Swapping residues in an antibody Fv against MqsR

The target was the bacterial mRNA interferase MqsR: MEKRSPHSKLSVVKALVEAGKVRATHSARLGAAALGLDLSAVLAVVMELTPADFYKSMTTHADHTVWQDVYRPSTQTGDVYLKLTVIDDVLIVSFKEL

The starting antibody Fv, numbered sequentially along each chain, was: VH: QVQLQESGAELVRPGASVKLSCKASGYTYTNNGSNWVKQRPGQGLEWIGNINIDVGYTNYNQKFKDKATLTVDKSSNTAYIQLSSPTSEDSAVYYCTRGHSGSNYWGQGTTLTVSA VL: DIQLTQSPALMSASPGEKVTMTCSASSSVFNMYWYQQKPRSSPKPWIYLTSKLQSGVPARFSGSGSGTSYSLTISSMEAEDAATYYCQQRSDDPLTFGGGTKLELK

Predicted complex (target, then binder):
């Protein structure tokens, strides 16, 4: 399923990141590393997100009740595809070059 | 480098709709939203809203929701702001901006004067 | 809406003096952003993520703060630093700016 609005409010996402309640998948860490970015740099991109960066929200293949928000921000390393979800914490699901 | 070129200064009569433009160019292209910012002399900066260049989603400051309409022409990489029913309160410099963090770009500004 | 109040509205400093200006938010924000604007020019991004300097910004500038209280500091005033400085929050919509601090060379 897809929708044209974020599932999680950016203020909630950013509050969790600030509280250290954030992690990244192995895939997201590899995608960031390919751009020369560590986790700290990825989190800085998250803290800079605005609603204008939003692309779409979509459910996971395995669980249609779990929504993932996709952002496509411009960064110092170029345009990126960033996918995140909120469970109890923020999970950075994908981070890669567009 | 991304460069933002705004349209030229405008002088309009009250009530005459006006449309300002902001064309992005350069080797590095961004998918970031195009933001619009109003600056009146001595009154600082006000964020009007933004539009996502790729998908056309808009987000407005509620203060400007009935005044400003944001649109894009993706093929020309140009963002627009249309101001309805201008009054003297709409006389200002209008900036377009794109990017964030260390890659934040601002246009040169467009001066709009609404004559009495 | 998160209101940002900058203090002072106007200040002067001689070359070599330390300059500190503040930005207070009506509610907690995650970071503060600063812009420098000179007459007849667009605002220039100056400090992002509270403390990080934009490319080309002299090392004499620094930013600090958290929650509702943020500051921009110039360790040693230079003539070229005379400008108006604006703070901005990006923590909640609508994005808002402070009213500005005009810094004059004395």
């Amino acid at each position: 399923m897809e929708k044209r609005s974020p599932h999680s409010k950016l203020s909630v996402v950013k509050a969790l990141v600030e509280a250290g309640k954030v992690r990244a998948t192995h895939s997201a860490r590899l995608g960031a590393a390919a751009l020369g970015l560590d986790l700290s740099a990825v989190l800085a991109v998250v803290m800079e997100l605005t609603p204008a960066d939003f692309y779409k929200s979509m459910t996971t293949h395995a669980d249609h009740t779990v929504w993932q928000d996709v952002y496509r921000p411009s960064t110092q390393t170029g345009d990126v595809y960033l996918k995140l979800t909120v469970i109890d914490d923020v999970l950075i699901v994908s981070f890669k070059e567009l | 480098q991304v460069q933002l070129q705004e349209s030229g200064a405008e002088l309009v009569r009250p009530g005459a709709s006006v449309k300002l433009s902001c064309k992005a160019s350069g080797y590095t292209y961004t998918n970031n939203g195009s933001n619009w910012v109003k600056q009146r002399p001595g009154q600082g900066l006000e964020w009007i809203g933004n539009i996502n260049i790729d998908v056309g989603y808009t987000n407005y400051n509620q203060k400007f929701k009935d005044k400003a309409t944001l649109t894009v022409d993706k093929s020309s990489n140009t963002a627009y702001i249309q101001l309805s029913s201008p009054t003297s309160e709409d006389s200002a410099v209008y900036y377009c901006t794109r990017g964030h963090s260390g890659s934040n770009y601002w246009g040169q500004g467009t001066t709009l004067t609404v004559s009495a | 809406d998160i209101q940002l109040t900058q203090s002072p509205a106007l200040m002067s400093a001689s070359p070599g003096e330390k300059v500190t200006m503040t930005c207070s938010a009506s509610s907690s924000v995650f970071n503060m952003y600063w812009y420098q604007q000179k007459p007849r020019s667009s605002p220039k991004p100056w400090i992002y993520l509270t403390s990080k300097l934009q490319s080309g910004v002299p090392a004499r500038f620094s930013g600090s703060g958290s929650g509702t209280s943020y500051s921009l500091t110039i360790s040693s005033m230079e003539a070229e630093d005379a400008a108006t400085y604006y703070c901005q929050q990006r923590s909640d919509d609508p994005l808002t700016f402070g009213g500005g601090t005009k810094l004059e060379l004395k």

All structures and outcomes here were predicted by computer, and none was tested experimentally.

The first trial paired heavy-chain G33F in CDR-H1 with light-chain L49P in CDR-L2. The glycine had grazed the target's Ala52, and the leucine had rested on its Glu48. Computed binding went down sharply, and the start remained the working design. The variant could not be placed reliably. A ring may not fit so close to the target, though the proline could also have distorted its loop.

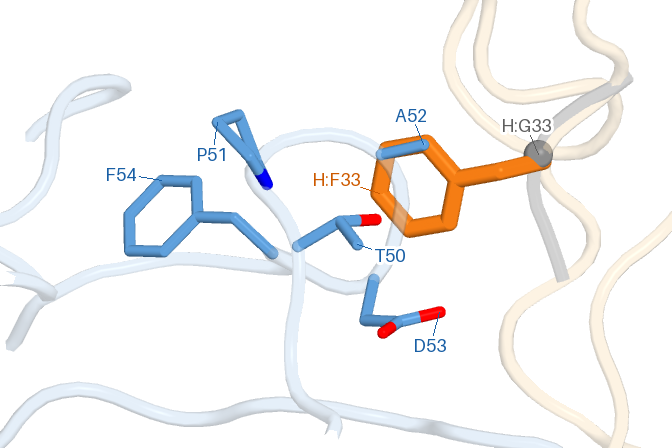
Heavy-chain G33F overlaid on the earlier pose near target Pro51, Ala52 and Asp53, with the old residue gray, the new one orange and the target blue. These views use one predicted model apiece and draw its polar contacts as dashes; a bond that most other predictions lack is treated as absent in the text.

Trial 2 combined heavy-chain Y57S with light-chain F30L and S91A. In CDR-H2, the tyrosine had hydrogen-bonded to target Arg4 and packed against Phe54. In CDR-L1, the phenylalanine had covered target Lys14, Ala15, Glu18 and Met47, while the CDR-L3 serine brushed Ser11. Predicted binding was much weaker, with no dependable pose. Removing both rings at once may have cost too much contact surface.

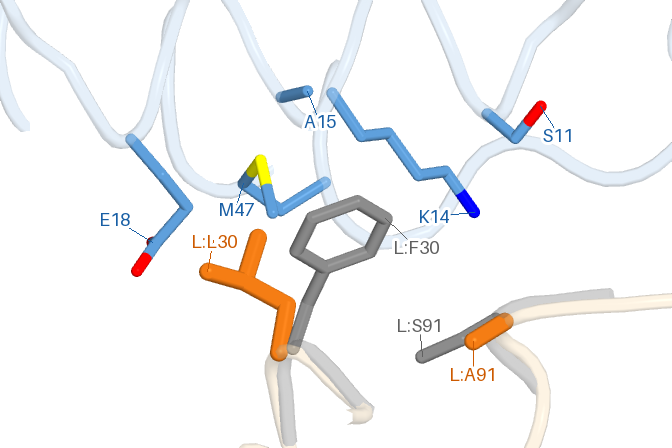
Light-chain F30L and S91A overlaid on the earlier pose, with target Ser11, Lys14, Glu18 and Met47.

Trial 3 made heavy-chain Y57P, replacing that same tyrosine, and G99K, at a CDR-H3 glycine with no lasting contact. Computed binding went up substantially, and this became the working design. The lysine formed a salt bridge with target Asp53, and the proline kept the packing on Phe54. Hydrogen bonds also appeared from the backbone of heavy-chain Gly33 to target Ala52, and from Ser101 and Gly102 to target Ser74. Pairing the acid plausibly helped seat the loops, though neither swap was tested alone.

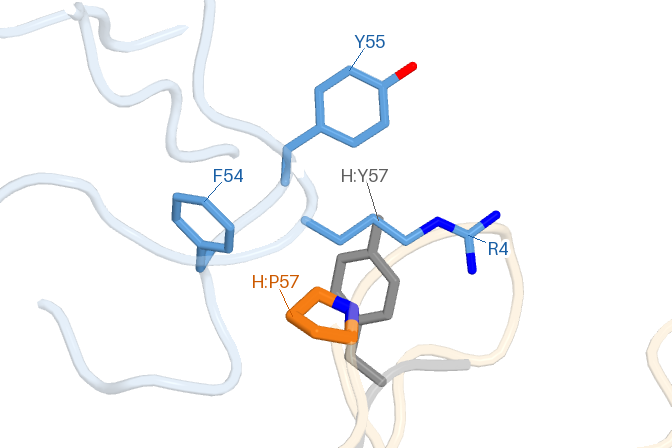
Heavy-chain Y57P beside target Arg4, Phe54 and Tyr55.

Next came heavy-chain N31T and N35A with light-chain S91E. Asn31 had bonded through its backbone to target Arg72 and lain against Asp79 and Leu98, whereas the other two residues only skimmed target Ala52 and Ser11. Predicted binding was weaker. The threonine kept just Leu98. The glutamate paired with target Lys14, but backbone bonds from heavy-chain Gly33 and light-chain Arg90 disappeared, probably outweighing that gain.

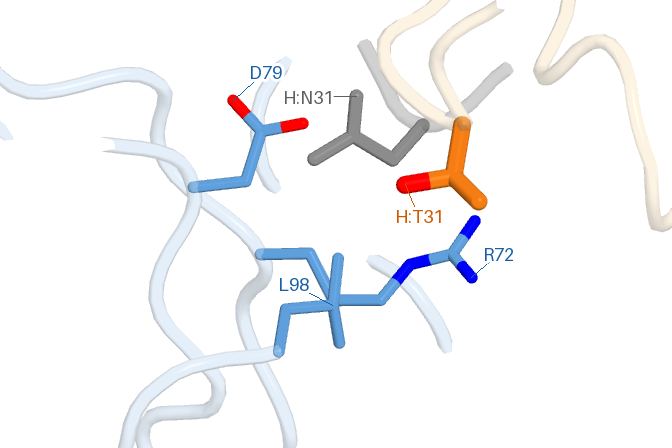
Heavy-chain N31T with target Arg72, Asp79 and Leu98.

Trial 5 tried heavy-chain I53M, at a position without steady contact, and light-chain F30L, where the ring lay across the target helices bearing Lys14 and Met47. Computed binding went down. The methionine found no partner and the leucine no longer reached target Glu18, so reduced coverage may have contributed.

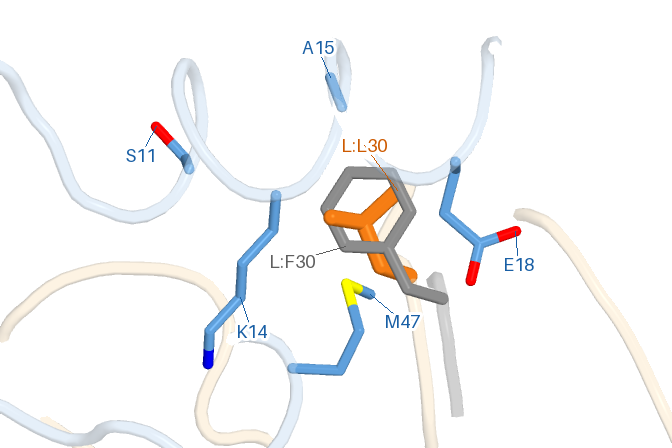
Light-chain F30L against target Lys14, Ala15, Glu18 and Met47.

Trial 6 changed heavy-chain V55A and H100G and light-chain N31V and Y48H. The old residues had made only glancing contacts with the target: valine at Arg4 and Tyr55, histidine at Ser74, asparagine at Met47, and the framework tyrosine at Glu48 and Gln76. The result was far weaker predicted binding and no trustworthy pose. Such light contacts did not explain the loss.

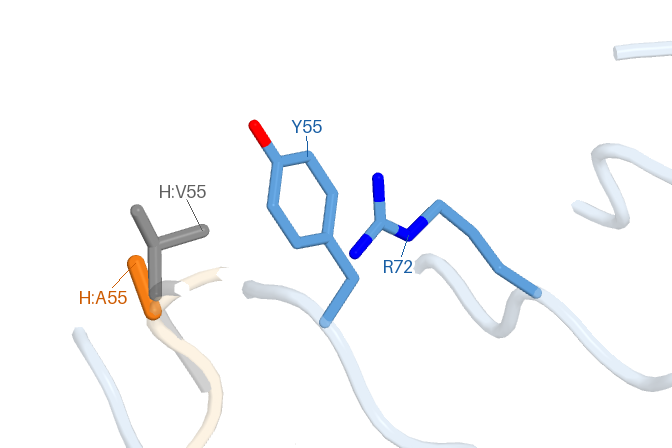
Heavy-chain V55A near target Tyr55 and Arg72.

Trial 7 brought together heavy-chain K99R and G102L with light-chain L49S and S91Y. The lysine had paired with target Asp53, and the glycine backbone had bonded to Ser74 and Thr75. The leucine had packed against target Ala44, Met47 and Glu48, and the serine had brushed Ser11. Computed binding went down. Arginine kept the salt bridge, but Leu102 traded backbone bonds for packing, and Ser49 offered only a hydrogen bond to target Glu48. Tyr91 took over target Lys14 and Glu18 from light-chain Phe30, apparently displacing a neighbor more than adding surface.

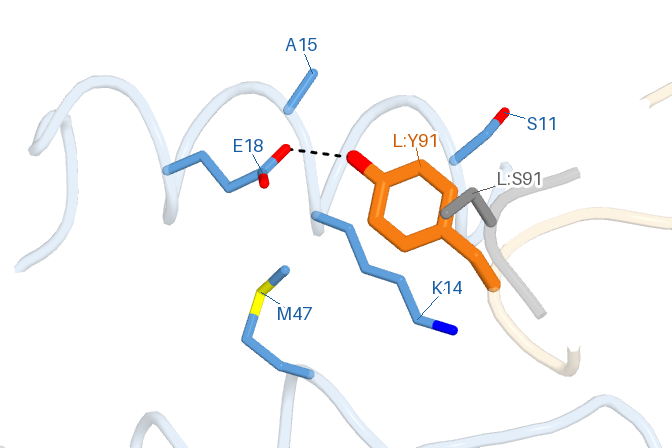
Light-chain S91Y among target Ser11, Lys14, Glu18 and Met47.

In trial 8, heavy-chain G102Q replaced that backbone-bonded glycine again, alongside light-chain N31L and R90D. The asparagine had grazed target Met47, while the arginine had bonded through its backbone to Lys14 and packed against Thr50. Predicted binding was much weaker, and the pose was uncertain. An aspartate near target Glu48 may have been repelled, and the CDR-H3 turn may have needed glycine's flexibility.

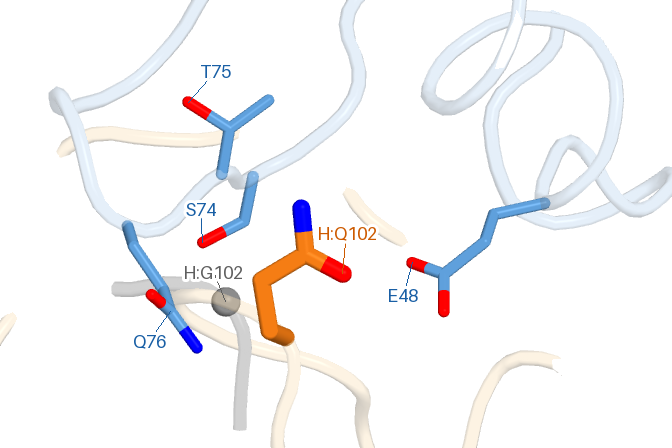
Heavy-chain G102Q overlaid on the earlier pose, near target Ser74, Thr75 and Gln76.

Trial 9 paired heavy-chain N52V, at an asparagine lightly touching target Ala52, Phe54 and Arg72, with light-chain F30R on the helical patch. Computed binding fell steeply, leaving no reliable placement. Valine cannot make the side-chain bonds to the target backbone seen in the starting design, and arginine may have sat poorly beside target Lys14.

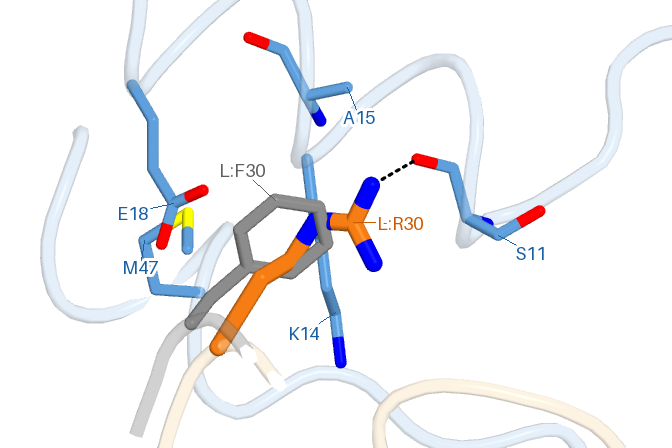
Light-chain F30R facing target Lys14, Ala15, Glu18 and Met47.

Trial 10 introduced heavy-chain Y29S and H100S and light-chain N31K. The tyrosine had no stable contact, and the histidine and asparagine just reached target Ser74 and Met47, respectively. Predicted binding was stronger, so all three swaps entered the working design. The lysine lay along target Met47 and formed a salt bridge with Glu18, while the serines only brushed Asp79 and Ser74. Lysine's greasy stem and charged tip suited that spot, making it the likeliest contributor, though it was not isolated.

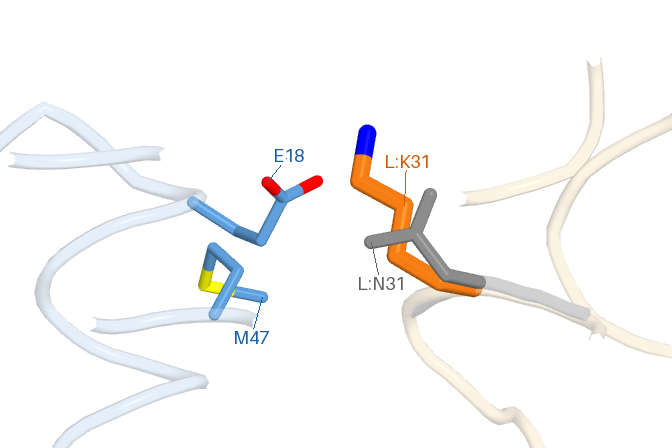
Light-chain N31K with target Glu18 and Met47.

Light-chain F30D and D93F followed, replacing the ring on the helical patch and a CDR-L3 aspartate at the edge of target Pro51. Computed binding went down. Asp30 paired with target Lys14 but abandoned the rest of the patch, and Phe93 packed against target Pro51 and Ala52. Heavy-chain Asp54 and Lys99 lost their salt bridges, suggesting that the antibody had shifted at a net cost.

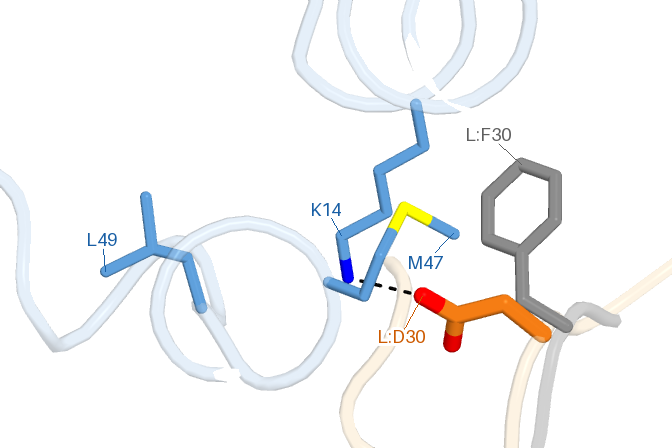
Light-chain F30D near target Lys14, Met47 and Leu49, with the earlier antibody overlaid on the new pose.

Trial 12 made heavy-chain G33T and K99R. The glycine had sat close to target Ala52, and the lysine had engaged Asp53 and the backbone of Glu48. Predicted binding came out far weaker, without a credible pose. Since arginine had kept the salt bridge in trial 7, crowding at position 33 seemed the likelier cause.

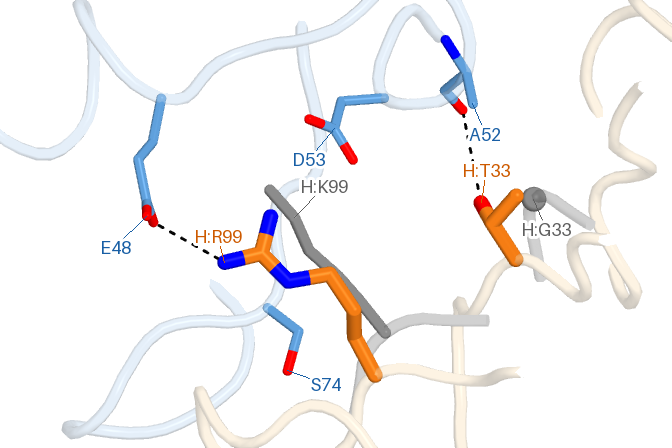
Heavy-chain K99R and G33T with target Glu48, Ala52, Asp53 and Ser74.

Trial 13 combined heavy-chain S101Q and G102D with light-chain Y33L and Y48L. The heavy-chain pair had made backbone bonds along target Ser74 and Thr75. Tyr33 had packed against and hydrogen-bonded to target Glu48, which Tyr48 only skimmed. Computed binding went down a long way, and no pose was convincing. The swaps may have disturbed the hold on both sites together.

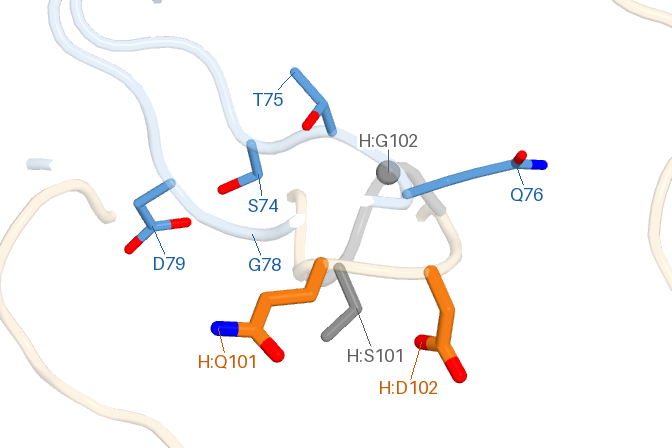
Heavy-chain S101Q and G102D beside target Ser74, Thr75, Gln76 and Asp79.

Trial 14 made heavy-chain N31S, V55N and P57Y, plus light-chain F30L. The asparagine had bonded to the backbone of target Arg72, the valine had rested on Tyr55, the proline had grazed Arg4 and Phe54, and the phenylalanine had covered the helical patch. Predicted binding was stronger, and this became the working design. Ser31 bonded to target Arg72 and Asp79, Asn55 added a bond to the Tyr55 backbone, and the restored tyrosine packed against Arg4 and Lys56. Leu30 held target Lys14, Glu18 and Met47. Given trial 5, the leucine was perhaps merely tolerated, with the heavy-chain contacts supplying the gain.

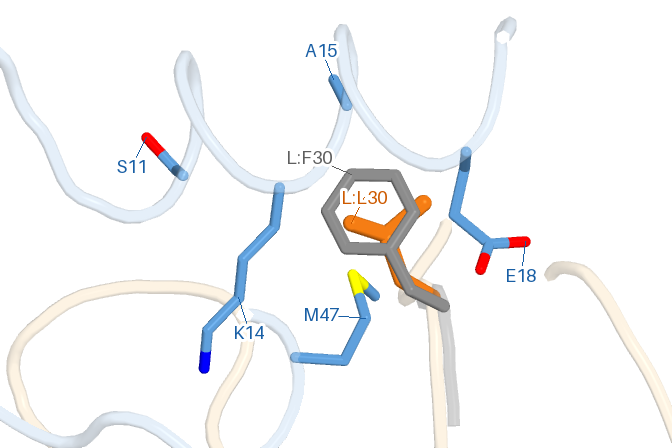
Light-chain F30L over target Lys14, Ala15, Glu18 and Met47.

Trial 15 tested heavy-chain S31N, K99Q and S101I with light-chain R90I. Ser31 had held target Arg72 and Asp79, and Ser101 had bonded to Ser74. The lysine and arginine had formed salt bridges with target Asp53 and Glu48, respectively. Computed binding went down. Asn31 kept its partners, Gln99 still hydrogen-bonded to target Asp53, and both isoleucines packed against Glu48. However, both salt bridges vanished, as did light-chain Tyr33's contact with target Glu48. Neutral side chains probably served this acidic patch less well.

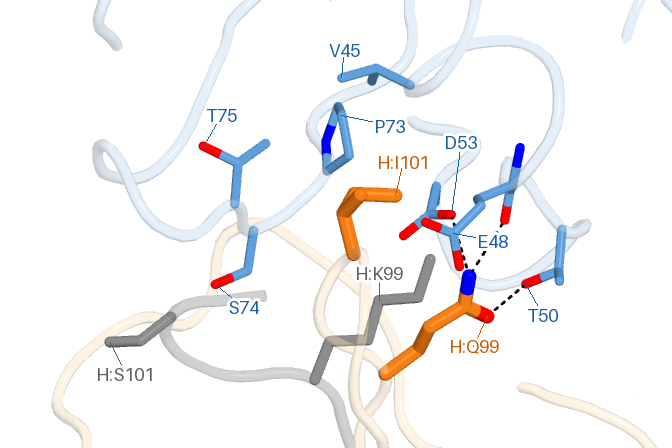
Heavy-chain K99Q and S101I among target Glu48, Thr50, Asp53, Ser74 and Thr75.

Trial 16 combined heavy-chain D54G and S103R with light-chain P94E. Only the aspartate had a steady contact, a salt bridge to target Arg72. Predicted binding was weaker. None of the new residues engaged the target, and heavy-chain Ser31 also lost its backbone bond to Arg72, so releasing that arginine was the likely cost.

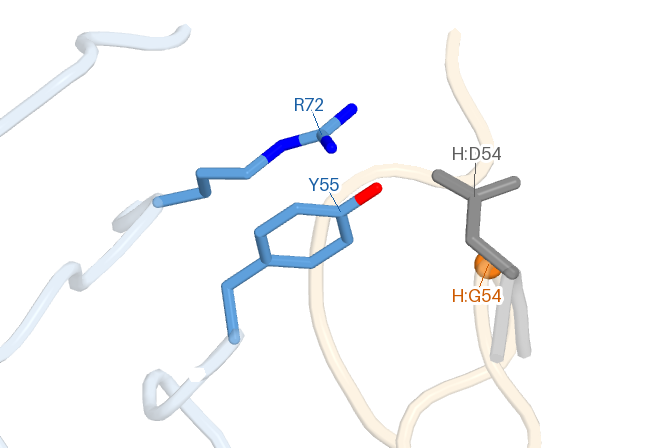
Heavy-chain D54G near target Tyr55 and Arg72.

The best design overall came from trial 14, with a confidently modelled interface and much stronger predicted binding than the start. It carried heavy-chain Y29S, N31S, V55N, G99K and H100S and light-chain F30L and N31K: VH: QVQLQESGAELVRPGASVKLSCKASGYTSTSNGSNWVKQRPGQGLEWIGNINIDNGYTNYNQKFKDKATLTVDKSSNTAYIQLSSPTSEDSAVYYCTRKSSGSNYWGQGTTLTVSA VL: DIQLTQSPALMSASPGEKVTMTCSASSSVLKMYWYQQKPRSSPKPWIYLTSKLQSGVPARFSGSGSGTSYSLTISSMEAEDAATYYCQQRSDDPLTFGGGTKLELK

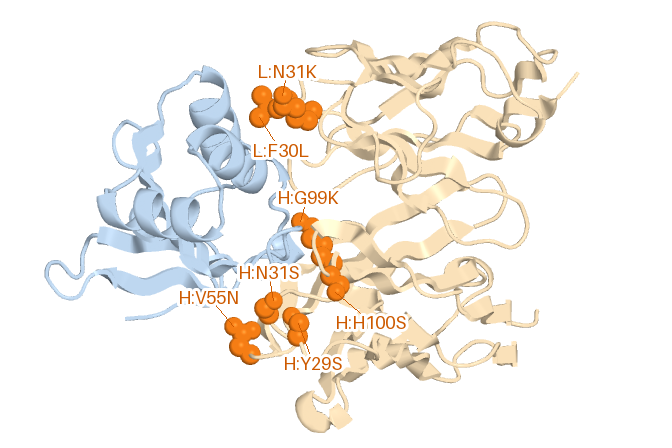
The final complex, with the target pale blue, the antibody pale orange and the side chains that differ from the start as orange spheres.

The predictions favored matching MqsR's charges: heavy-chain Lys99 against target Asp53, heavy-chain Asp54 against Arg72, light-chain Lys31 against Glu18, and light-chain Arg90, supported by Tyr33, against Glu48. They also favored hydrophobic side chains at light-chain positions 30 and 49, around target Met47. On the heavy chain, small polar residues suited positions 29 and 31 near target Asp79, while Asn52 and Asn55 bonded to the target backbone and Tyr57 covered its Arg4 and Lys56.

Because swaps always came in groups, these preferences were inferred. The predictions argued against adding side chains at heavy-chain Gly33 or Gly102, where the backbones met, against charge at light-chain position 30, and against giving up established salt bridges for extra packing.